# Editing a minibinder against a bacterial peptidase domain

The target is a bacterial Peptidase S24/S26A/S26B/S26C domain-containing protein.

Target sequence: MNNNWDRLVKVIESTNLSINKFATSIGLKRSENLYRIKKGKNSISKDLAEQITTKYCNISKAWLLTGEGTMYINESEENRKSSSKKKIPFYDSIIMDSDAQTEITLPEPLYYIEVPSLANCDLAALFVGESMKPEIPSGSIVALKEINLHLILPGEMYLIVTDKYTTIKYLRTVNENNALLRLIPRNTEYYDEMLLDKSLIRRLFLVKGVISTKVL

Starting binder sequence: MRFRGLEDLTEEELEFVLRIYRRFPRFDGRVIRPSPNGDELIITFYIDENGEYYVEAERRRRRRRQ

Computed backbone of the complex, before any changes:
């Protein structure tokens, strides 16, 4: 009933594409693998699931691979109507710029926030730091979406967690060395760029929104 | 009234609400705090058409789960 083809066909139908055009849209040279899944010869591989969710980022990879959960990432329950109504964890813990090697430990959150423009985020937290002033005043709420390292958008703002520090910076690639990222502050008067090897990154979050604190 | 439902809050809850209200003058949204007994405290912050900043609190019983 909910076999590999049943899940795959739901995704294909949601795009209004033929099987062949769907294969092309996710970067496959041929649609043969999709037809083998249709015939029950193959299952949905991890690689195929990655290709699908890279193009159609609203599709849950876990659901696609296992059938568990819901087809769409931001579908929580039937009682929830739209993404603008999604509540997200709010951690009243301070994330320190450059000083802390604090992992984002995930105990049960004490609070949730519901802000329509931030519904497509995974969490919100207080951020203390000076390197992104004036874009992010110290003590502001930052709304974050966890991102795979392969999906970095150059020039966007990220919260970066390593063993040594946690910081928010603009990220750009290094053309000569795909293993390196440039970490660029907004507050260039007092803060320099950094280079970071991608292998040192434990977690990466896109900063989707900032609720600026009233300071001074 | 700028403040509704705050009279039923604990000191801790009221302190949290007022901290958000004072520190974030443009917080337009809701903060939801689950309690151990399964109820939820829902605090709505909004700005009206005149730019006035309001806060309302209500408790909602959590339905079956767990």
């Amino acid at each position: 009933m909910n076999n590999n083809w049943d899940r795959l066909v739901k995704v294909i139908e949601s795009t209004n594409l033929s099987i062949n055009k769907f294969a092309t849209s996710i970067g496959l040279k041929r649609s043969e693998n999709l037809y083998r899944i249709k015939k029950g010869k193959n299952s949905i591989s991890k690689d195929l699931a990655e290709q699908i969710t890279t193009k159609y980022c609203n599709i849950s990879k876990a659901w696609l691979l296992t059938g568990e959960g819901t087809m769409y990432i931001n579908e929580s329950e039937e009682n929830r109507k739209s993404s603008s109504k999604k509540k997200i964890p709010f951690y009243d813990s301070i994330i320190m710029d450059s000083d802390a090697q604090t992992e984002i430990t995930l105990p049960e959150p004490l609070y949730y926030i519901e802000v329509p423009s931030l519904a497509n985020c995974d969490l919100a937290a207080l951020f203390v730091g000076e390197s992104m002033k004036p874009e992010i005043p110290s003590g502001s709420i930052v709304a974050l979406k966890e991102i795979n390292l392969h999906l970095i958008l150059p020039g966007e703002m990220y919260l970066i967690v390593t063993d040594k520090y946690t910081t928010i910076k603009y990220l750009r690639t290094v053309n000569e060395n795909n293993a390196l990222l440039r970490l660029i502050p907004r507050n260039t008067e007092y803060y320099d760029e950094m280079l970071l090897d991608k292998s040192l990154i434990r977690r990466l979050f896109l900063v989707k929104g900032v609720i600026s604190t009233k300071v001074l | 009234m700028r403040f509704r439902g705050l009279e039923d809050l604990t000191e801790e809850e009221l302190e949290f609400v007022l901290r958000i209200y004072r520190r974030f003058p443009r917080f337009d949204g809701r903060v939801i705090r689950p309690s151990p007994n399964g109820d939820e405290l829902i605090i709505t912050f909004y700005i009206d058409e005149n730019g006035e900043y309001y806060v309302e609190a209500e408790r909602r019983r959590r339905r079956r789960r767990q």

All structures here come from a model, and all effects on binding are predicted from them rather than measured.

## The first helix and the loop after it

With the starting binder as the reference, what happens if we change Arg19 to Ala in its first helix and Phe24 to Ile in the following loop?

Result: The design is less likely to bind, by the model. In the reference, Arg19 forms a salt bridge with target Asp92, and Phe24 rests against target Ser140, Ile141, Ile211, Ser212 and Thr213. The edited binder has no reliable placement, and either the lost charge or the lost ring could be responsible.

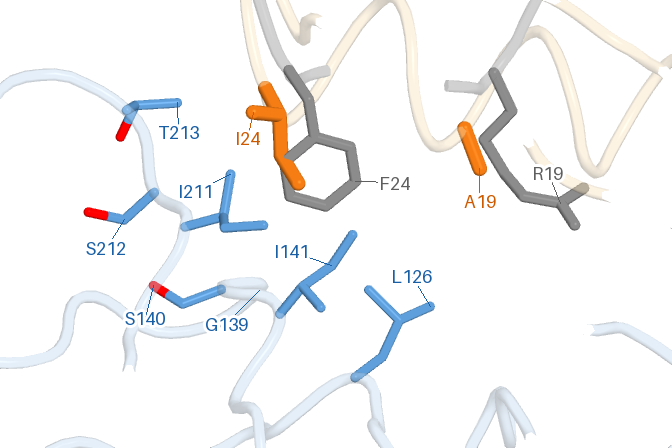
Phe24 to Ile and Arg19 to Ala, with old side chains gray, new ones orange, and target residues, including Ile141 and Ile211, blue. Only one of the repeated predictions is pictured each time, with dashes for its possible hydrogen bonds; some don't hold up in repeat predictions, and the text doesn't count them.

How does a larger ring fare in the helix, with Phe16 to Trp?

Result: The modelled interface deteriorates. Both rings lie against target Tyr111, but with Trp the binder shifts. Binder residues 20, 23 and 24 find new packing, while Arg23 loses its backbone hydrogen bonds with target Thr213 and Lys214, and Phe24 leaves target Ser140. The extra bulk may force a less favorable fit.

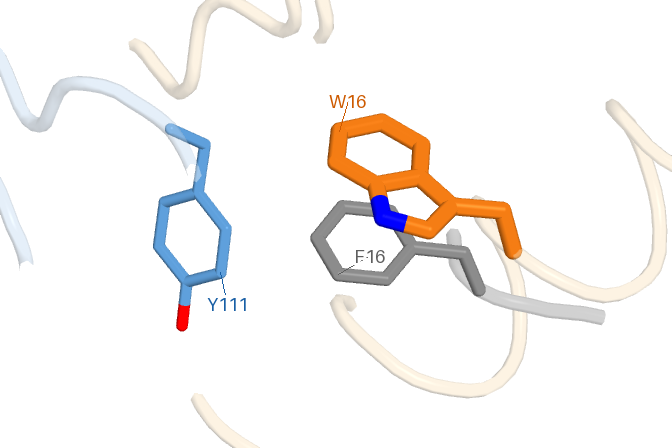
Phe16 to Trp beside target Tyr111, with the old binder laid onto the new pose.

What about a smaller side chain in the loop, Phe27 to Val?

Result: The prediction is essentially unchanged, and the reference stays. Phe27 reaches target Ile113, Val115, Ile141 and Ile211, whereas Val reaches only Val115. The binder shifts and loses the hydrogen bonds at Arg23, but Phe24 now meets target Ile113, Arg23 meets target Ile141, and Ile20 meets target Tyr111. This repacking may compensate.

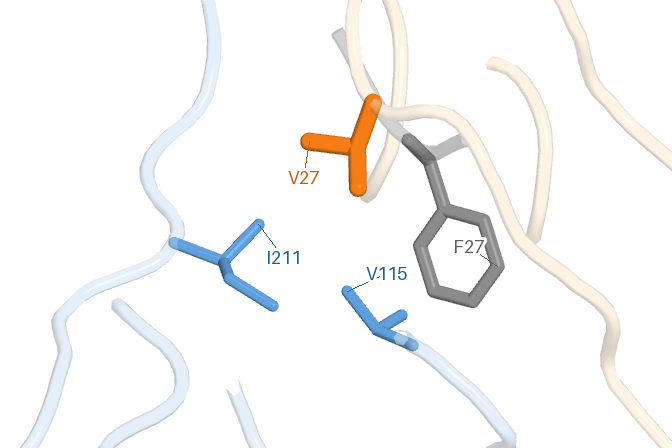
Phe27 to Val near target Val115 and Ile211, with the old binder superimposed on the new pose.

Suppose the loop gains a charge, through Phe24 to Arg?

Result: This edit is predicted to impair binding severely. The model cannot place the binder with confidence. Phe24 covers a patch that includes target Ile141 and Ile211, and a charged group is probably costly to bury against such nonpolar side chains.

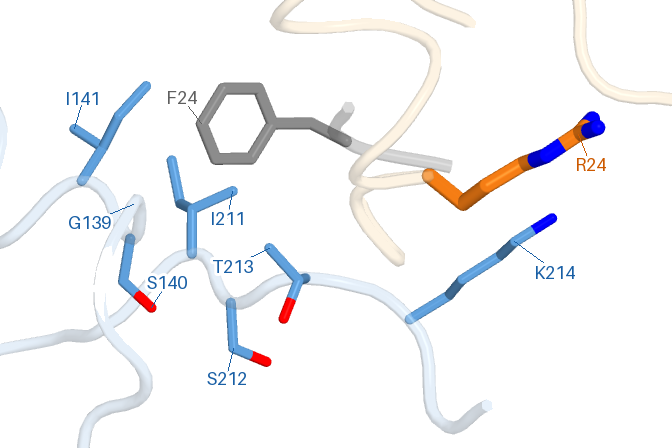
Phe24 to Arg among target residues including Ile141, Ile211 and Thr213.

What does a polar side chain do in the helix, with Ile20 to Asn?

Result: The design comes out behind in the prediction. Ile20 only grazes target Phe90, and the Asn design has no dependable pose, so the contacts explain little. Asn may suit both the helix and its nonpolar surroundings poorly.

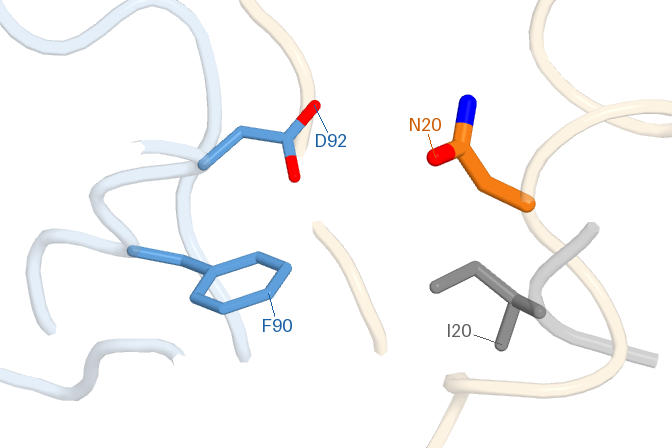
Ile20 to Asn near target Phe90 and Asp92, with the variant laid onto the reference pose.

## The helix end and the first strand

What if we change Arg23 to Tyr at the end of the helix and Arg33 to Tyr in the first strand?

Result: The modelled interaction gets much weaker. In the reference, Arg23 makes backbone hydrogen bonds with target Thr213 and Lys214, and Arg33 leans on target Tyr111. No convincing complex emerges with the tyrosines, and their effects cannot be separated.

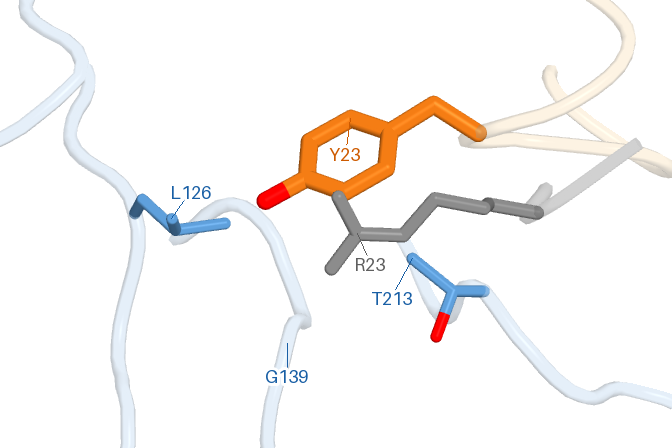
Arg23 to Tyr with target Leu126, Gly139 and Thr213.

How does the strand respond to Arg30 to Met together with Arg33 to Pro?

Result: The design falls far behind in the prediction, with no settled pose. Arg30 holds target Glu114 through backbone hydrogen bonding, packing and a salt bridge, and Met cannot supply the charge. Pro replaces a side chain lying against target Tyr111 and, lacking a backbone NH, often disrupts strands. Either edit could do the damage.

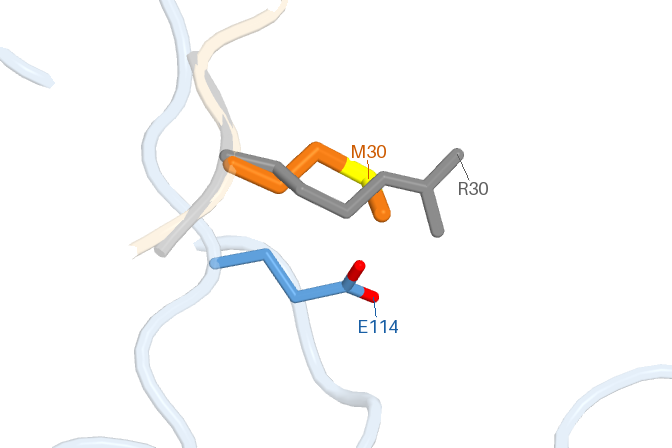
Arg30 to Met beside target Glu114, with the variant overlaid on the reference pose.

And if the only edit is a charge reversal, Arg30 to Glu?

Result: By the model, binding becomes far less likely. The binder's position is uncertain, but the chemistry suggests a reason: the salt bridge with target Glu114 would give way to repulsion between negative charges, right where the backbones pair.

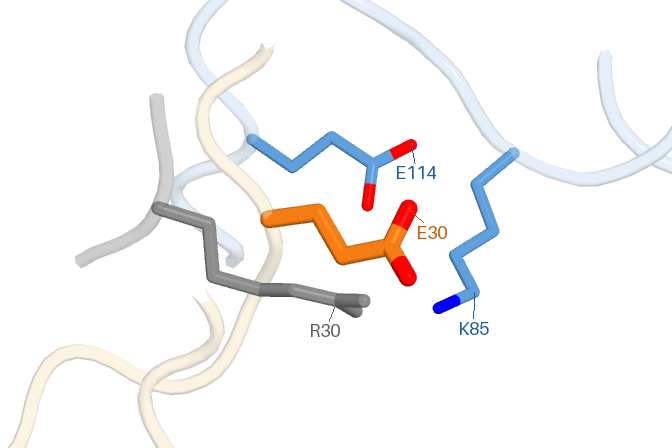
Arg30 to Glu with target Lys85 and Glu114.

## Around the helix–loop junction

What follows from Arg23 to Asn and Phe24 to Tyr, where the helix becomes the loop?

Result: The modelled interface improves, and this design becomes the reference. Asn23 keeps the backbone hydrogen bonds with target Thr213 and Lys214. Tyr24 preserves the packing of Phe and adds a hydrogen bond to the backbone of target Gly139. Its hydroxyl is a plausible source of the gain, although the paired edits prevent us from crediting it alone.

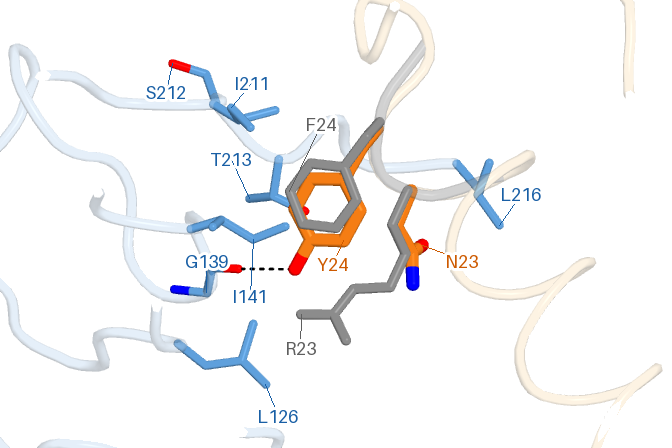
Phe24 to Tyr and Arg23 to Asn near target Gly139, Ile211 and Thr213, with the old binder laid onto the new pose.

One helical turn back, what does Ile20 to Phe do?

Result: It is predicted to improve binding, and it joins Asn23 and Tyr24 in the reference. Where Ile hardly reaches target Phe90, Phe settles against target Tyr111 and Ile141. The ring seems to fill nonpolar space, consistent with the poorer showing of small, polar Asn. The gain comes even though binder Phe16 loses contact with target Phe90 and binder Arg19 loses its salt bridge with target Asp92.

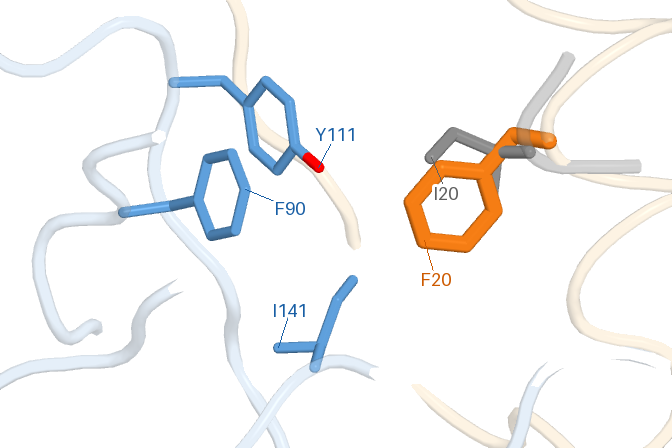
Ile20 to Phe with target Phe90, Tyr111 and Ile141.

## Across the strand, loop and helix

What happens when the strand takes on another positive charge, with Val31 to Arg?

Result: The modelled interface deteriorates sharply. Val31 sits against target Tyr111, while the Arg design cannot be positioned reliably. A compact, strand-favoring side chain probably fits here better than a long, charged one.

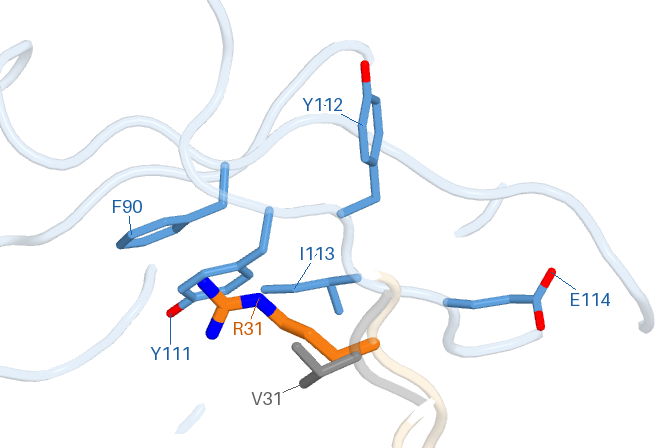
Val31 to Arg near target Phe90, Tyr111 and Ile113, with the variant laid onto the reference pose.

How do Phe27 to Ser in the loop and Val31 to Ile in the strand fare together?

Result: The pair is predicted to impair binding greatly, and no clear pose remains. In the reference, Phe27 covers target Ile113, Val115 and Ile211, and Val31 touches target Tyr111. Val was tolerated at 27 in the starting binder, so the polarity of Ser may matter more than the missing ring. Crowding by Ile31 is also possible.

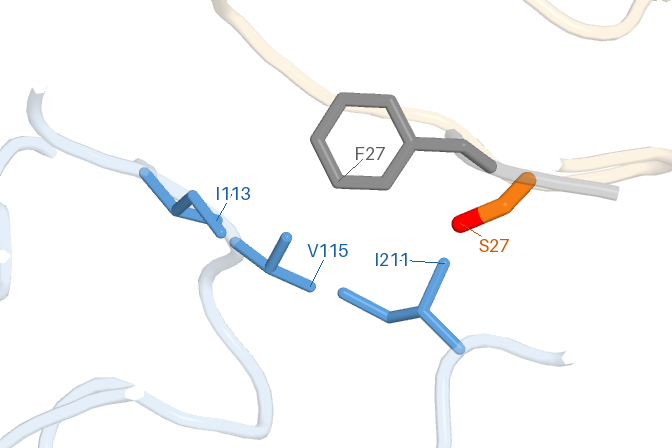
Phe27 to Ser near target Ile113, Val115 and Ile211, with the variant superimposed on the reference pose.

What if the helix receives Glu13 to Asn along with a reversal, Asn23 to Arg?

Result: The modelled interaction gets weaker. Position 13 has no steady target contact either way, position 23 keeps its backbone hydrogen bonds, and binder Ile32 trades packing against target Glu114 for target Tyr112. These contacts do not explain the decline. Asn23 may contribute something of its own, but the edit at 13 leaves that open.

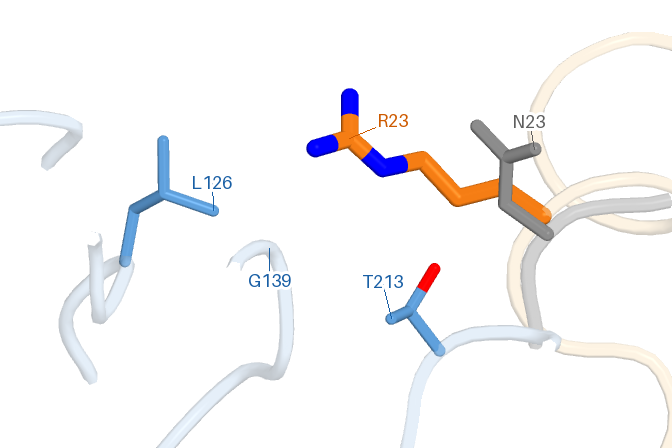
Asn23 to Arg with target Leu126, Gly139 and Thr213.

What comes of removing a strand charge, with Arg33 to Leu?

Result: The design comes out about level in the prediction, and the edit is not kept. Leu lies against target Tyr111 as Arg does, and binder Ile32 gains packing against target Tyr112. Position 33 apparently contributes through its hydrocarbon portion more than its charge.

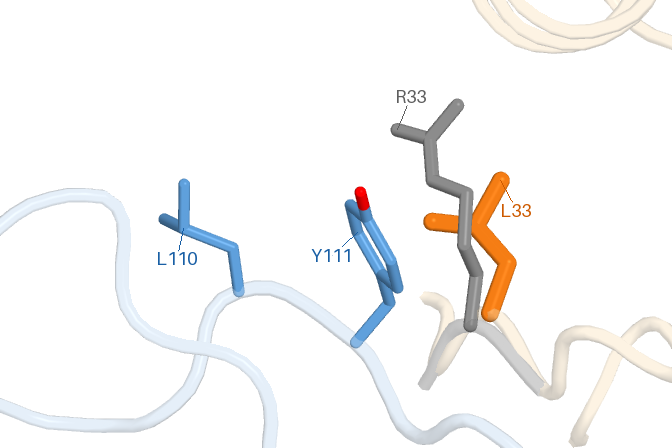
Arg33 to Leu beside target Leu110 and Tyr111.

How does the loop respond to a larger ring, Tyr24 to Trp?

Result: The design is much less likely to bind, by the model. The binder shifts, and Trp rests on target Val115 and Ile211, giving up the hydrogen bond to target Gly139 and the packing against target Ile141, Ser212 and Thr213. The double ring is probably too large for the site Tyr occupies.

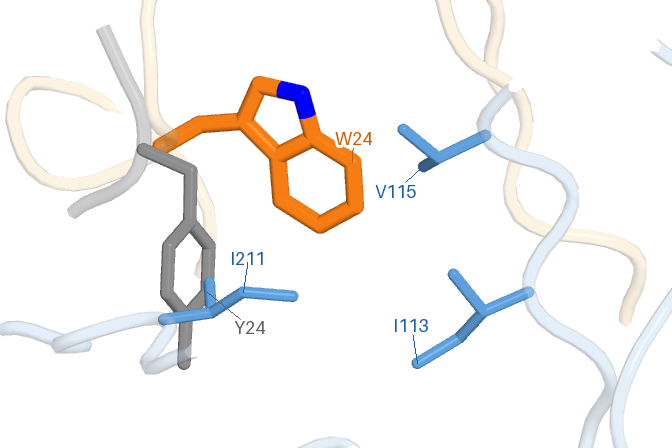
Tyr24 to Trp near target Ile113, Val115 and Ile211, with the old binder laid onto the new pose.

## The whole interface

The best design carries Ile20 to Phe, Arg23 to Asn and Phe24 to Tyr. It comes out far ahead of the start in the prediction, and its interface is modelled with confidence.

Final binder sequence: MRFRGLEDLTEEELEFVLRFYRNYPRFDGRVIRPSPNGDELIITFYIDENGEYYVEAERRRRRRRQ

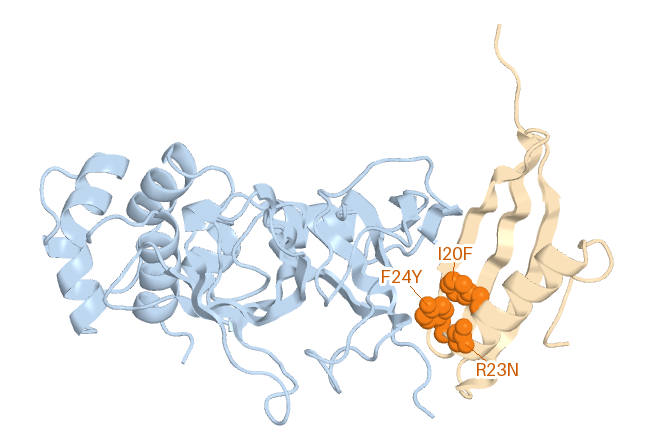
The final complex, with the target pale blue, the binder pale orange, and side chains that differ from the start as orange spheres.

The predictions favor a binder that pairs a strand with the target and covers the neighboring nonpolar surface with rings. In the strand, binder Arg30 and Ile32 bond to the backbones of target Glu114 and Tyr112. A positive charge is favored at 30 and compact Val at 31, while 33 accepts Arg or Leu. Binder Glu40 adds a salt bridge with target Lys87, though no edit tests it.

In the helix and loop, the model favors Phe at 16 and 20 against target Tyr111, and a nonpolar residue at 27 against target Val115. It also favors Asn23 together with Tyr24, a pair that hydrogen bonds with target Gly139, Thr213 and Lys214 while covering target Ile141 and Ile211.

The predictions argue against Trp at binder position 16 or 24, Arg at 24 or 31, Asn at 20 and Glu at 30. Ser at 27 and Pro at 33 are also suspect, although each appears only alongside another edit.